# Antibody variants against a DUF3630 domain-containing protein

Our target is a DUF3630 domain-containing protein from Campylobacterota.

Target sequence: MSLLIPVDSNRRHEALLTTLDATEYWAFIELNEGQIENCTFYKEKDDINAFIETLIVQNDQEYVWQFQQEDISVLVAPTQRSIDEIVEAFLFSELHELK

Starting antibody Fv, numbered sequentially along each chain: VH: EVQLVQSGAEVKKPGESLKISCKGSGYISTIYLLGWVRQMPGKGLEWMGIILVASGSTRYSPSFQGQVTISADKSISTAYLQWSSLKASDTAMYYCARVRRIRPGMLVFDYWGQGTLVTVSS VL: QSVLTQPPSVSGAPGQRVTISCTGSSSYIGEGGYVHWYQQLPGTAPKLLIYGNNNRASGVPDRFSGSKSGTSASLAITGLQSEDEADYYCQSKEVSTSGLVFGGGTKLTVL

Modelled complex:
């Protein structure tokens, strides 16, 4: 499973979810057996040469059309901000689909 | 094949502590989430909580938050349910089950342990 | 009372069709919600029967089926057999939480 998270830092334990317009880095997260296997940071989304399954956004008002055109699922993290919080909520099915 | 084997029946007195176990075997890579379910005598199923086995992180039903502790030891593929002070009303059958995340809106109990009967009486 | 409401009991004769309902608020059964069904035979652990509203678990006969419409879900059993005599539970999850809930259960009697 793979997650894409727009964040304000390129450090896993400091990075916090931003709005799409405020993205400083793209955190690309690969999950295996309920754990983070890889966490890679990209300055540009287009530098990611791997399959992206899910985008995490901050709220239901985010404009995500270009991601939906790539068949990327979009989930909302309404309260979670750190990478580890978001991944945990993802695994517990606490994130909801964008309305 | 996924198998969940629970510890044996317990007969306890009010105020005593207890820790019961649920051990997974078979293809362990398919057990990320494990849940506990209570069934009081002659009553229905009640979800107590779930645990992410790899991290030990938990989510509790509001009815059970602060009443029980769910934990896991991933090195032996075992989850636990424990009470610091049992009450007569804790008399019930306790099931563990694998919780499967199929998609964002689905958490399902797809494999169940055999149950552990806990009897608490004076 | 459970958040998911089931009739306490239903009955049918061998060979007949029975249905068991499960109703709840839109945050559990409404749009984007999923309902799962479990069978508990007397003296045994529950067994997954139907998941995701209408998908049969492995080894479940096709005379068992599930459906969902609005805030109501239904388990249907056709060709009723004496071994179907059991308790049946629906289960769902509130959207955007890990808050799982079971229905109160339905005892099926085969007459």
């Amino acid at each position: 499973m793979s997650l894409l998270i727009p964040v304000d830092s390129n450090r896993r334990h400091e990075a916090l979810l931003t709005t799409l317009d405020a993205t400083e880095y793209w955190a690309f997260i690969e999950l295996n057996e309920g754990q983070i296997e890889n966490c890679t940071f990209y300055k540009e989304k287009d530098d990611i040469n791997a399959f992206i399954e899910t985008l995490i956004v901050q709220n239901d008002q985010e404009y995500v059309w270009q991601f939906q055109q790539e068949d990327i699922s979009v989930l909302v993290a309404p309260t979670q901000r750190s990478i580890d919080e978001i991944v945990e909520a993802f695994l517990f099915s606490e994130l909801h689909e964008l309305k | 094949e996924v198998q969940l084997v629970q510890s044996g029946a317990e007969v306890k007195k009010p105020g005593e502590s207890l820790k019961i176990s649920c051990k997974g075997s078979g293809y362990i890579s398919t057990i990320y989430l494990l849940g506990w379910v209570r069934q009081m005598p002659g009553k229905g199923l009640e979800w107590m909580g779930i645990i992410l086995v790899a991290s030990g992180s938990t989510r509790y039903s509001p009815s059970f938050q602060g009443q029980v502790t769910i934990s896991a030891d991933k090195s032996i593929s075992t989850a636990y349910l424990q009470w610091s002070s049992l009450k007569a009303s804790d008399t019930a059958m306790y099931y563990c089950a694998r919780v499967r995340r199929i998609r964002p809106g689905m958490l399902v109990f797809d494999y169940w342990g055999q149950g552990t009967l806990v009897t608490v009486s004076s | 009372q459970s958040v998911l409401t089931q009739p306490p009991s239903v009955s049918g004769a061998p060979g007949q069709r029975v249905t068991i309902s499960c109703t709840g608020s839109s945050s559990y059964i409404g749009e984007g919600g999923y309902v799962h069904w479990y069978q508990q035979l007397p003296g045994t652990a529950p067994k997954l029967l139907i998941y995701g509203n209408n998908n049969r678990a492995s080894g479940v006969p096709d005379r068992f089926s599930g459906s969902k419409s609005g805030t109501s879900a239904s388990l249907a059993i056709t060709g009723l057999q004496s071994e179907d005599e059991a308790d049946y539970y629906c289960q769902s999850k509130e959207v955007s939480t890990s808050g799982l809930v079971f229905g109160g259960g339905t005892k099926l009697t085969v007459l």

Every structure and outcome we discuss is a computational prediction, and none has been measured.

## Step 1: VH position 101

We begin by changing VH arginine 101 to glutamine. In CDR-H3, the arginine hydrogen-bonds to the target's Phe90 backbone and lies against Phe90 and Leu91.

Here is the call: predicted binding is up, and this becomes the current lead. Glutamine keeps the backbone bond and trades the packing for contact and a hydrogen bond with target Ser93. The VH Gly105 backbone now bonds to Ser93 too. The shorter amide probably fits this polar network better.

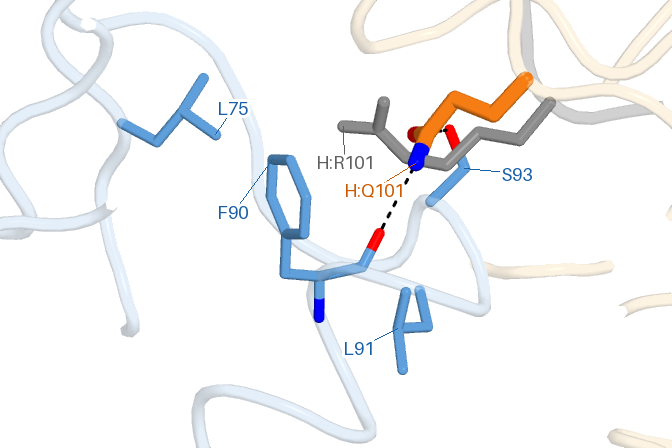
VH arginine 101 (gray) to glutamine (orange), with target Leu75, Phe90, Leu91 and Ser93 in blue. Here and below, any dashes link polar atoms that lie close in one sampled model; the text follows the consensus of the predictions, so the two can differ.

## Step 2: VH position 29

Next comes VH serine 29 to asparagine, in CDR-H1. The serine only grazes target Glu33.

If we apply this edit, binding is expected to stay flat, so we keep serine. Asparagine rests more fully against Glu33, but that contact apparently adds little.

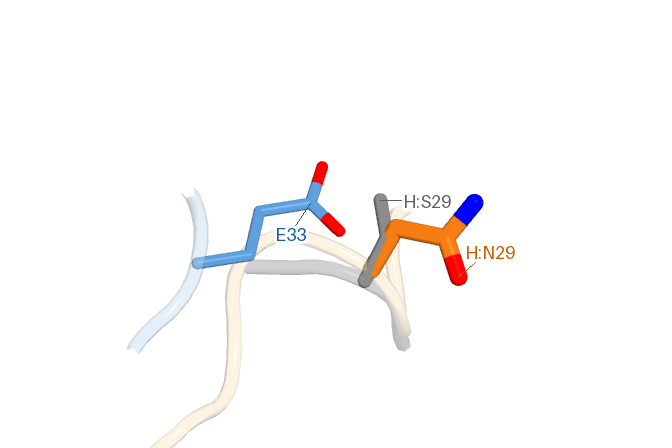
VH serine 29 to asparagine, beside target Glu33.

## Step 3: VH positions 58 and 104

Now we pair VH threonine 58 to valine with VH proline 104 to serine. The CDR-H2 threonine brushes target Phe92, while the CDR-H3 proline sits against target Leu75.

This variant's predicted binding parallels the current lead's, and neither edit is kept. Both new residues make the same contacts as before, which suggests some tolerance at these positions.

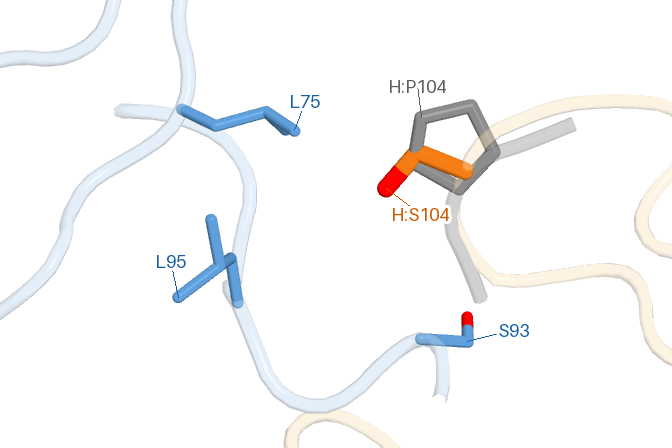
VH proline 104 to serine, with target Leu75, Ser93 and Leu95.

## Step 4: VH position 33

Consider VH leucine 33 to phenylalanine. This CDR-H1 leucine presses against target Phe92.

The variant is predicted to stick less well than the current lead, so leucine stays. The new ring still meets Phe92, but VH Tyr32 loses contact with target Gly34, and VL Ser96 loses its hydrogen bond to target His96. The extra bulk may shift how the partners sit together.

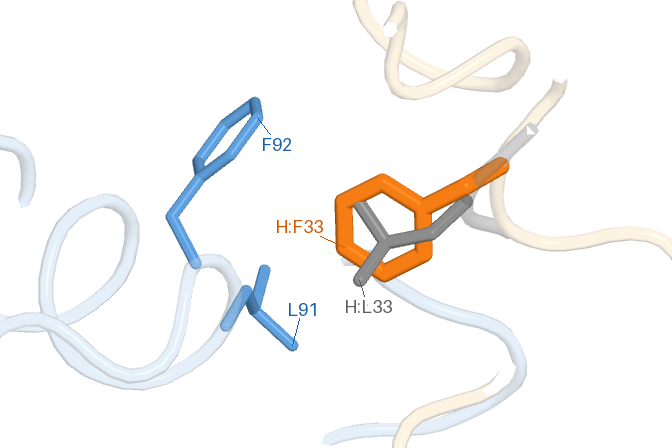
VH leucine 33 to phenylalanine, near target Leu91 and Phe92.

## Step 5: VL positions 96 and 98

Over in CDR-L3, we change VL serine 96 to methionine and VL serine 98 to arginine. The serines touch and hydrogen-bond to target His96 and Glu94, respectively.

From what the model says, the pair likely diminishes binding, and we set it aside. Both hydrogen bonds go, although the packing remains and arginine forms a salt bridge with Glu94. That bridge may not repay the cost of fitting in long, flexible side chains, but we cannot separate the edits.

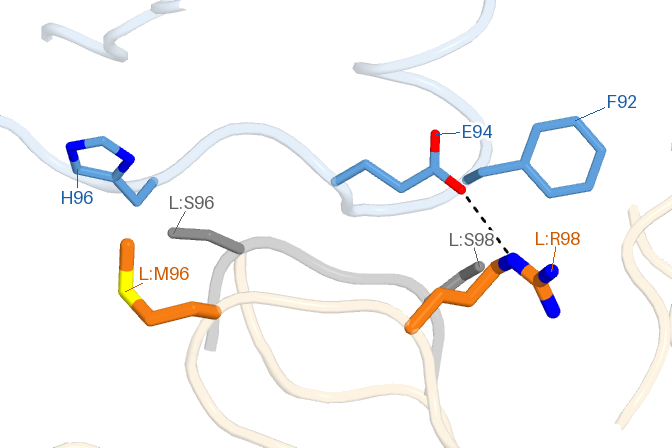
VL serine 96 to methionine and serine 98 to arginine, with target Phe92, Glu94 and His96.

## Step 6: VH positions 52 and 55

In CDR-H2, we take VH leucine 52 to aspartate and VH serine 55 to aspartate. The leucine nestles against target Leu91 and Phe92, while the serine has no lasting contact.

The predicted effect is that binding gets far weaker, so both edits are dropped. The model cannot place this variant reliably, leaving us no contacts to read. Plausibly, negative charge is unwelcome against a hydrophobic patch flanked by glutamates.

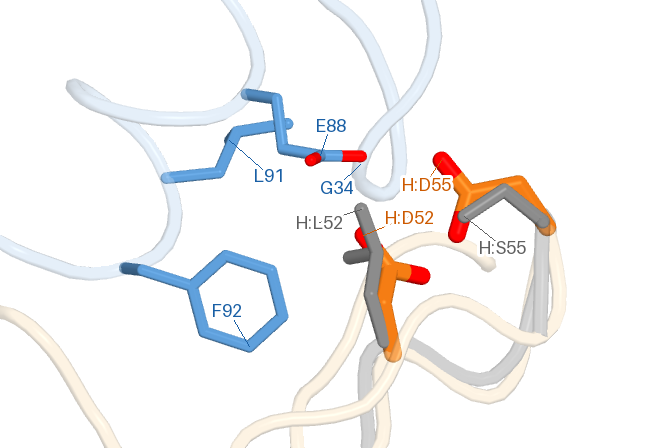
VH leucine 52 and serine 55 to aspartate, laid onto the earlier design's pose beside target Gly34, Glu88, Leu91 and Phe92.

## Step 7: VH position 107

Back in CDR-H3, we try VH leucine 107 to methionine. The leucine leans on target Ser93.

The call here is that predicted binding is flat, and the current lead stands. Methionine touches the same serine, so one medium-sized hydrophobic side chain seems to serve as well as the other.

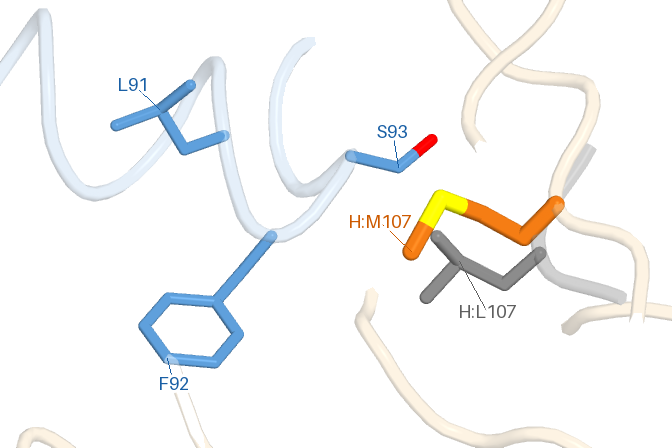
VH leucine 107 to methionine, with target Leu91, Phe92 and Ser93.

## Step 8: VH position 54 and VL position 97

We combine VH alanine 54 to serine with VL threonine 97 to asparagine. The CDR-H2 alanine contacts target Gln35, and the CDR-L3 threonine skims target Ser93 and Glu94.

With these edits applied, binding is expected to stay level, and neither goes forward. Serine keeps the Gln35 contact and adds a hydrogen bond to the target's Gly34 backbone, while asparagine stays marginal. The new bond may simply replace one made with water.

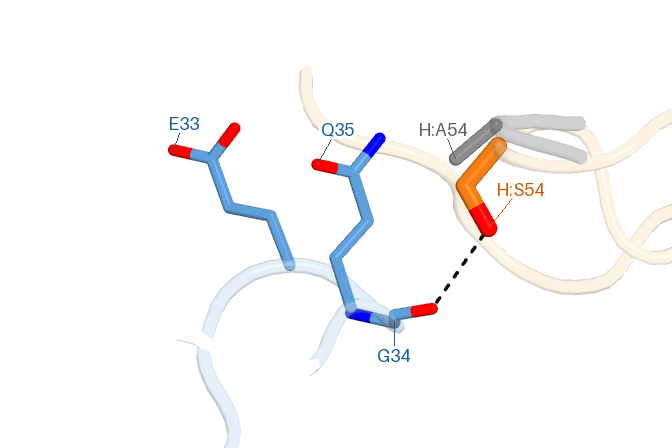
VH alanine 54 to serine, beside target Glu33, Gly34 and Gln35.

## Step 9: VH position 101

Now take VH glutamine 101 to threonine. Recall that glutamine hydrogen-bonds to the target's Phe90 backbone and to Ser93.

In predicted binding, this variant underperforms the current lead, so glutamine remains. Threonine loses those bonds and scarcely reaches target Leu91 and Ser93. It is polar, but probably too short for the job.

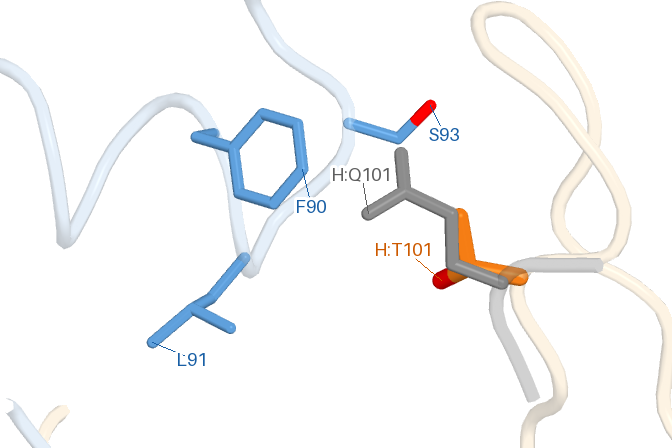
VH glutamine 101 to threonine, with target Phe90, Leu91 and Ser93.

## Step 10: VH position 29 and VL position 96

Here we change VH serine 29 to phenylalanine and VL serine 96 to glycine. The first serine grazes target Glu33, and the second touches and hydrogen-bonds to target His96.

The binder bearing both is predicted to stick better than the current lead, and takes its place. Yet phenylalanine finds no stable contact, and glycine only brushes target Glu94, Leu95 and His96. Elsewhere, VH Ile31 settles against target Glu33, and VH Ala54 replaces VH Tyr32 against target Gly34. The loops may seat differently, but the contacts do not clearly explain the gain, and neither edit can claim it alone.

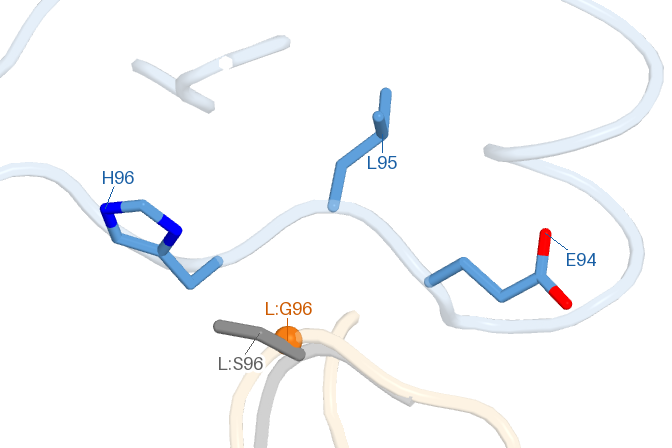
VL serine 96 to glycine, near target Glu94, Leu95 and His96.

## Step 11: VH position 59

We turn to VH arginine 59 to threonine, in CDR-H2. Arginine forms salt bridges with target Glu88 and Glu94, and lies along Phe92 and Glu94.

According to the model, this edit likely diminishes binding sharply, so we retain arginine. Threonine hardly reaches Phe92 or Glu94, and the salt bridges vanish. VL Ser98 picks up contact with Phe92, which apparently cannot make up for the lost charge and length.

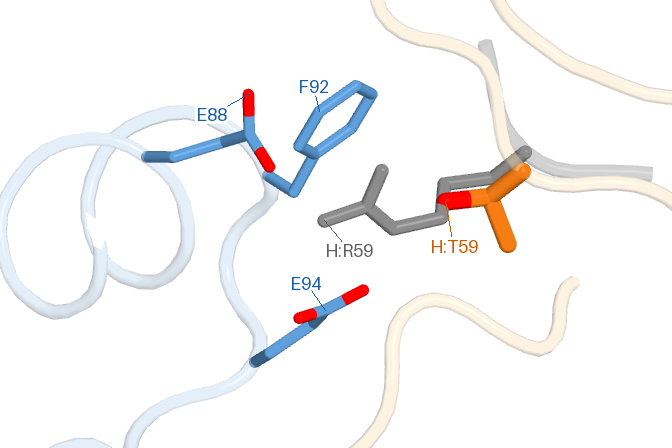
VH arginine 59 to threonine, with target Glu88, Phe92 and Glu94.

## Step 12: VH position 101 and VL position 98

This step joins VH glutamine 101 to leucine with VL serine 98 to phenylalanine. Glutamine hydrogen-bonds to the target's Phe90 backbone and Ser93, and serine to target Glu94.

The likely effect, as computed, is much weaker binding, and we keep neither. Leucine rests against target Phe90 and Leu91, and phenylalanine against Phe92 and Glu94. VH Pro104 gains contact with target Phe90, while VH Ile50 parts from target Phe92 and VH Ala54 from target Gly34. Hydrophobic contact seems a poor exchange for these hydrogen bonds, though each edit's share is unknown.

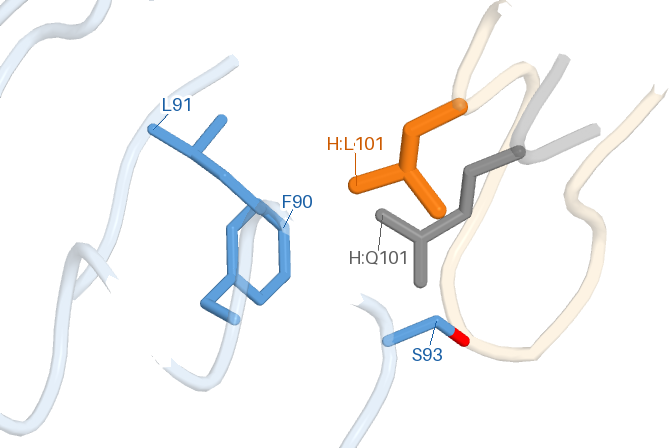
VH glutamine 101 to leucine, with target Phe90, Leu91 and Ser93.

## Step 13: VH position 33 and VL position 96

Next are VH leucine 33 to histidine and VL glycine 96 to leucine. VH Leu33 sits against target Phe92, while the glycine lightly touches target Glu94, Leu95 and His96.

Here is the prediction: binding is far down, and the current lead holds. Histidine swaps the Phe92 contact for a hydrogen bond to the target's Leu91 backbone. The new leucine meets target His96, VL Ser98 meets Phe92, and VH Gly105 loses its bond to target Ser93. Losing hydrophobic cover on Phe92 may matter, as may the added bulk in VL.

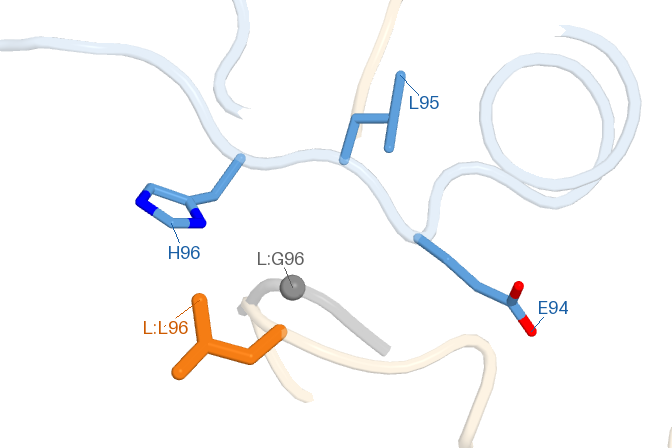
VL glycine 96 to leucine, beside target Glu94, Leu95 and His96.

## Step 14: VH position 50

Consider VH isoleucine 50 to tyrosine. This CDR-H2 isoleucine also lies against target Phe92.

The variant's modelled binding falls far below the current lead's, so isoleucine stays. Tyrosine still touches Phe92, so the contacts alone do not explain the drop. Perhaps its ring and hydroxyl fit poorly in a snug, nonpolar space.

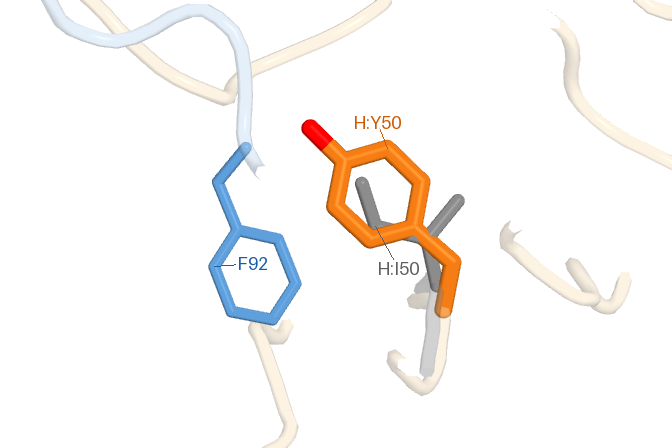
VH isoleucine 50 to tyrosine, against target Phe92.

## Step 15: VH positions 31 and 53

Now we change VH isoleucine 31 to alanine and VH valine 53 to proline. The CDR-H1 isoleucine rests on target Glu33, while the CDR-H2 valine makes no consistent contact.

This binder is predicted to hold the target better, and becomes the current lead. Alanine merely grazes target Glu33 and Gly34, and proline has no regular partner, so new contacts do not explain it. Proline might steady its loop, or less hydrophobic bulk might suit the glutamate, but we cannot tell which.

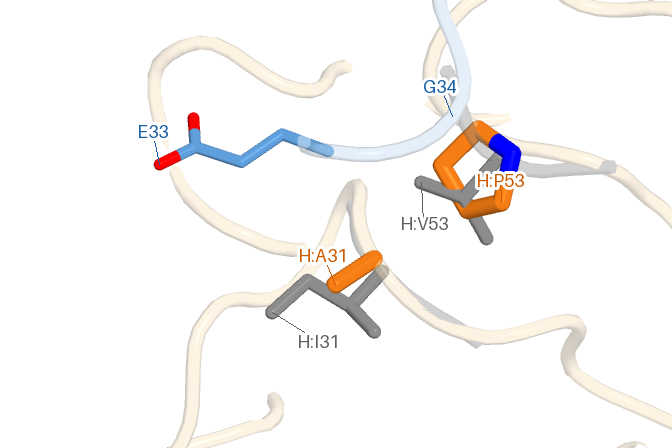
VH isoleucine 31 to alanine and valine 53 to proline, with target Glu33 and Gly34.

## Step 16: VH positions 59 and 107

We pair VH arginine 59 to isoleucine with VH leucine 107 to threonine. Arginine bridges target Glu88 and Glu94 and touches Phe92, while leucine contacts target Ser93.

The expected effect is that binding gets far weaker, and both edits are left behind. No dependable bound arrangement emerges. Losing arginine's charge is a plausible cause, given step 11, although the threonine may contribute.

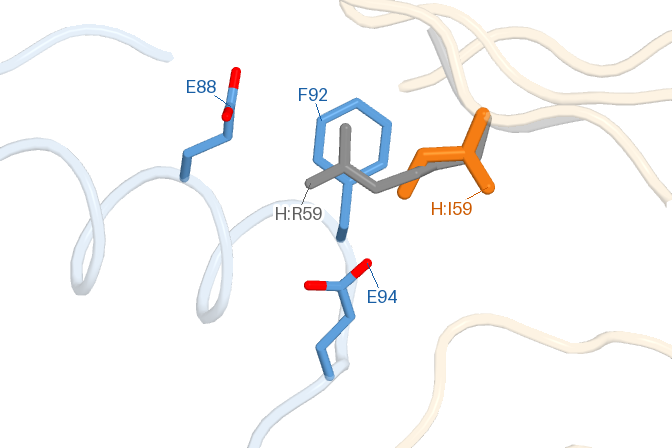
VH arginine 59 to isoleucine, with target Glu88, Phe92 and Glu94.

## What this target wants

Our best design comes from step 15, with predicted binding far better than the start. It carries VH Phe29, Ala31, Pro53 and Gln101, together with VL Gly96.

Its sequence: VH: EVQLVQSGAEVKKPGESLKISCKGSGYIFTAYLLGWVRQMPGKGLEWMGIILPASGSTRYSPSFQGQVTISADKSISTAYLQWSSLKASDTAMYYCARVRQIRPGMLVFDYWGQGTLVTVSS VL: QSVLTQPPSVSGAPGQRVTISCTGSSSYIGEGGYVHWYQQLPGTAPKLLIYGNNNRASGVPDRFSGSKSGTSASLAITGLQSEDEADYYCQSKEVGTSGLVFGGGTKLTVL

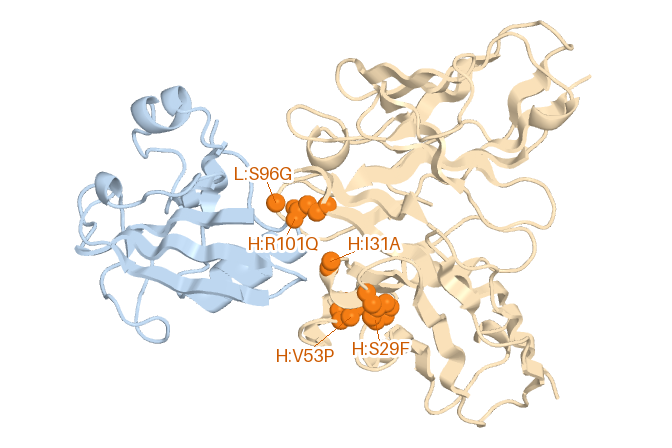
The whole final complex, with the target pale blue, the binder pale orange and side chains that differ from the start as orange spheres.

So what do the predictions favor? Around target Phe92, they favor aliphatic side chains: VH Leu33, Ile50 and Leu52. For target Glu88 and Glu94, they favor the long, positive VH Arg59, supported by hydrogen bonds from VH Ser57 and VL Ser98. At VH 101, they prefer glutamine, whose amide reaches the target's Phe90 backbone and Ser93, with VH Gly105 and VL Lys93 also bonding to that serine.

At the edges, the small VH Ala31 and VL Gly96 are favored, though each only as part of a pair. The predictions argue against aromatic rings at VH 33 or 50, paired acids at VH 52 and 55, short side chains at VH 59 or 101, and making VH 101 and VL 98 hydrophobic together.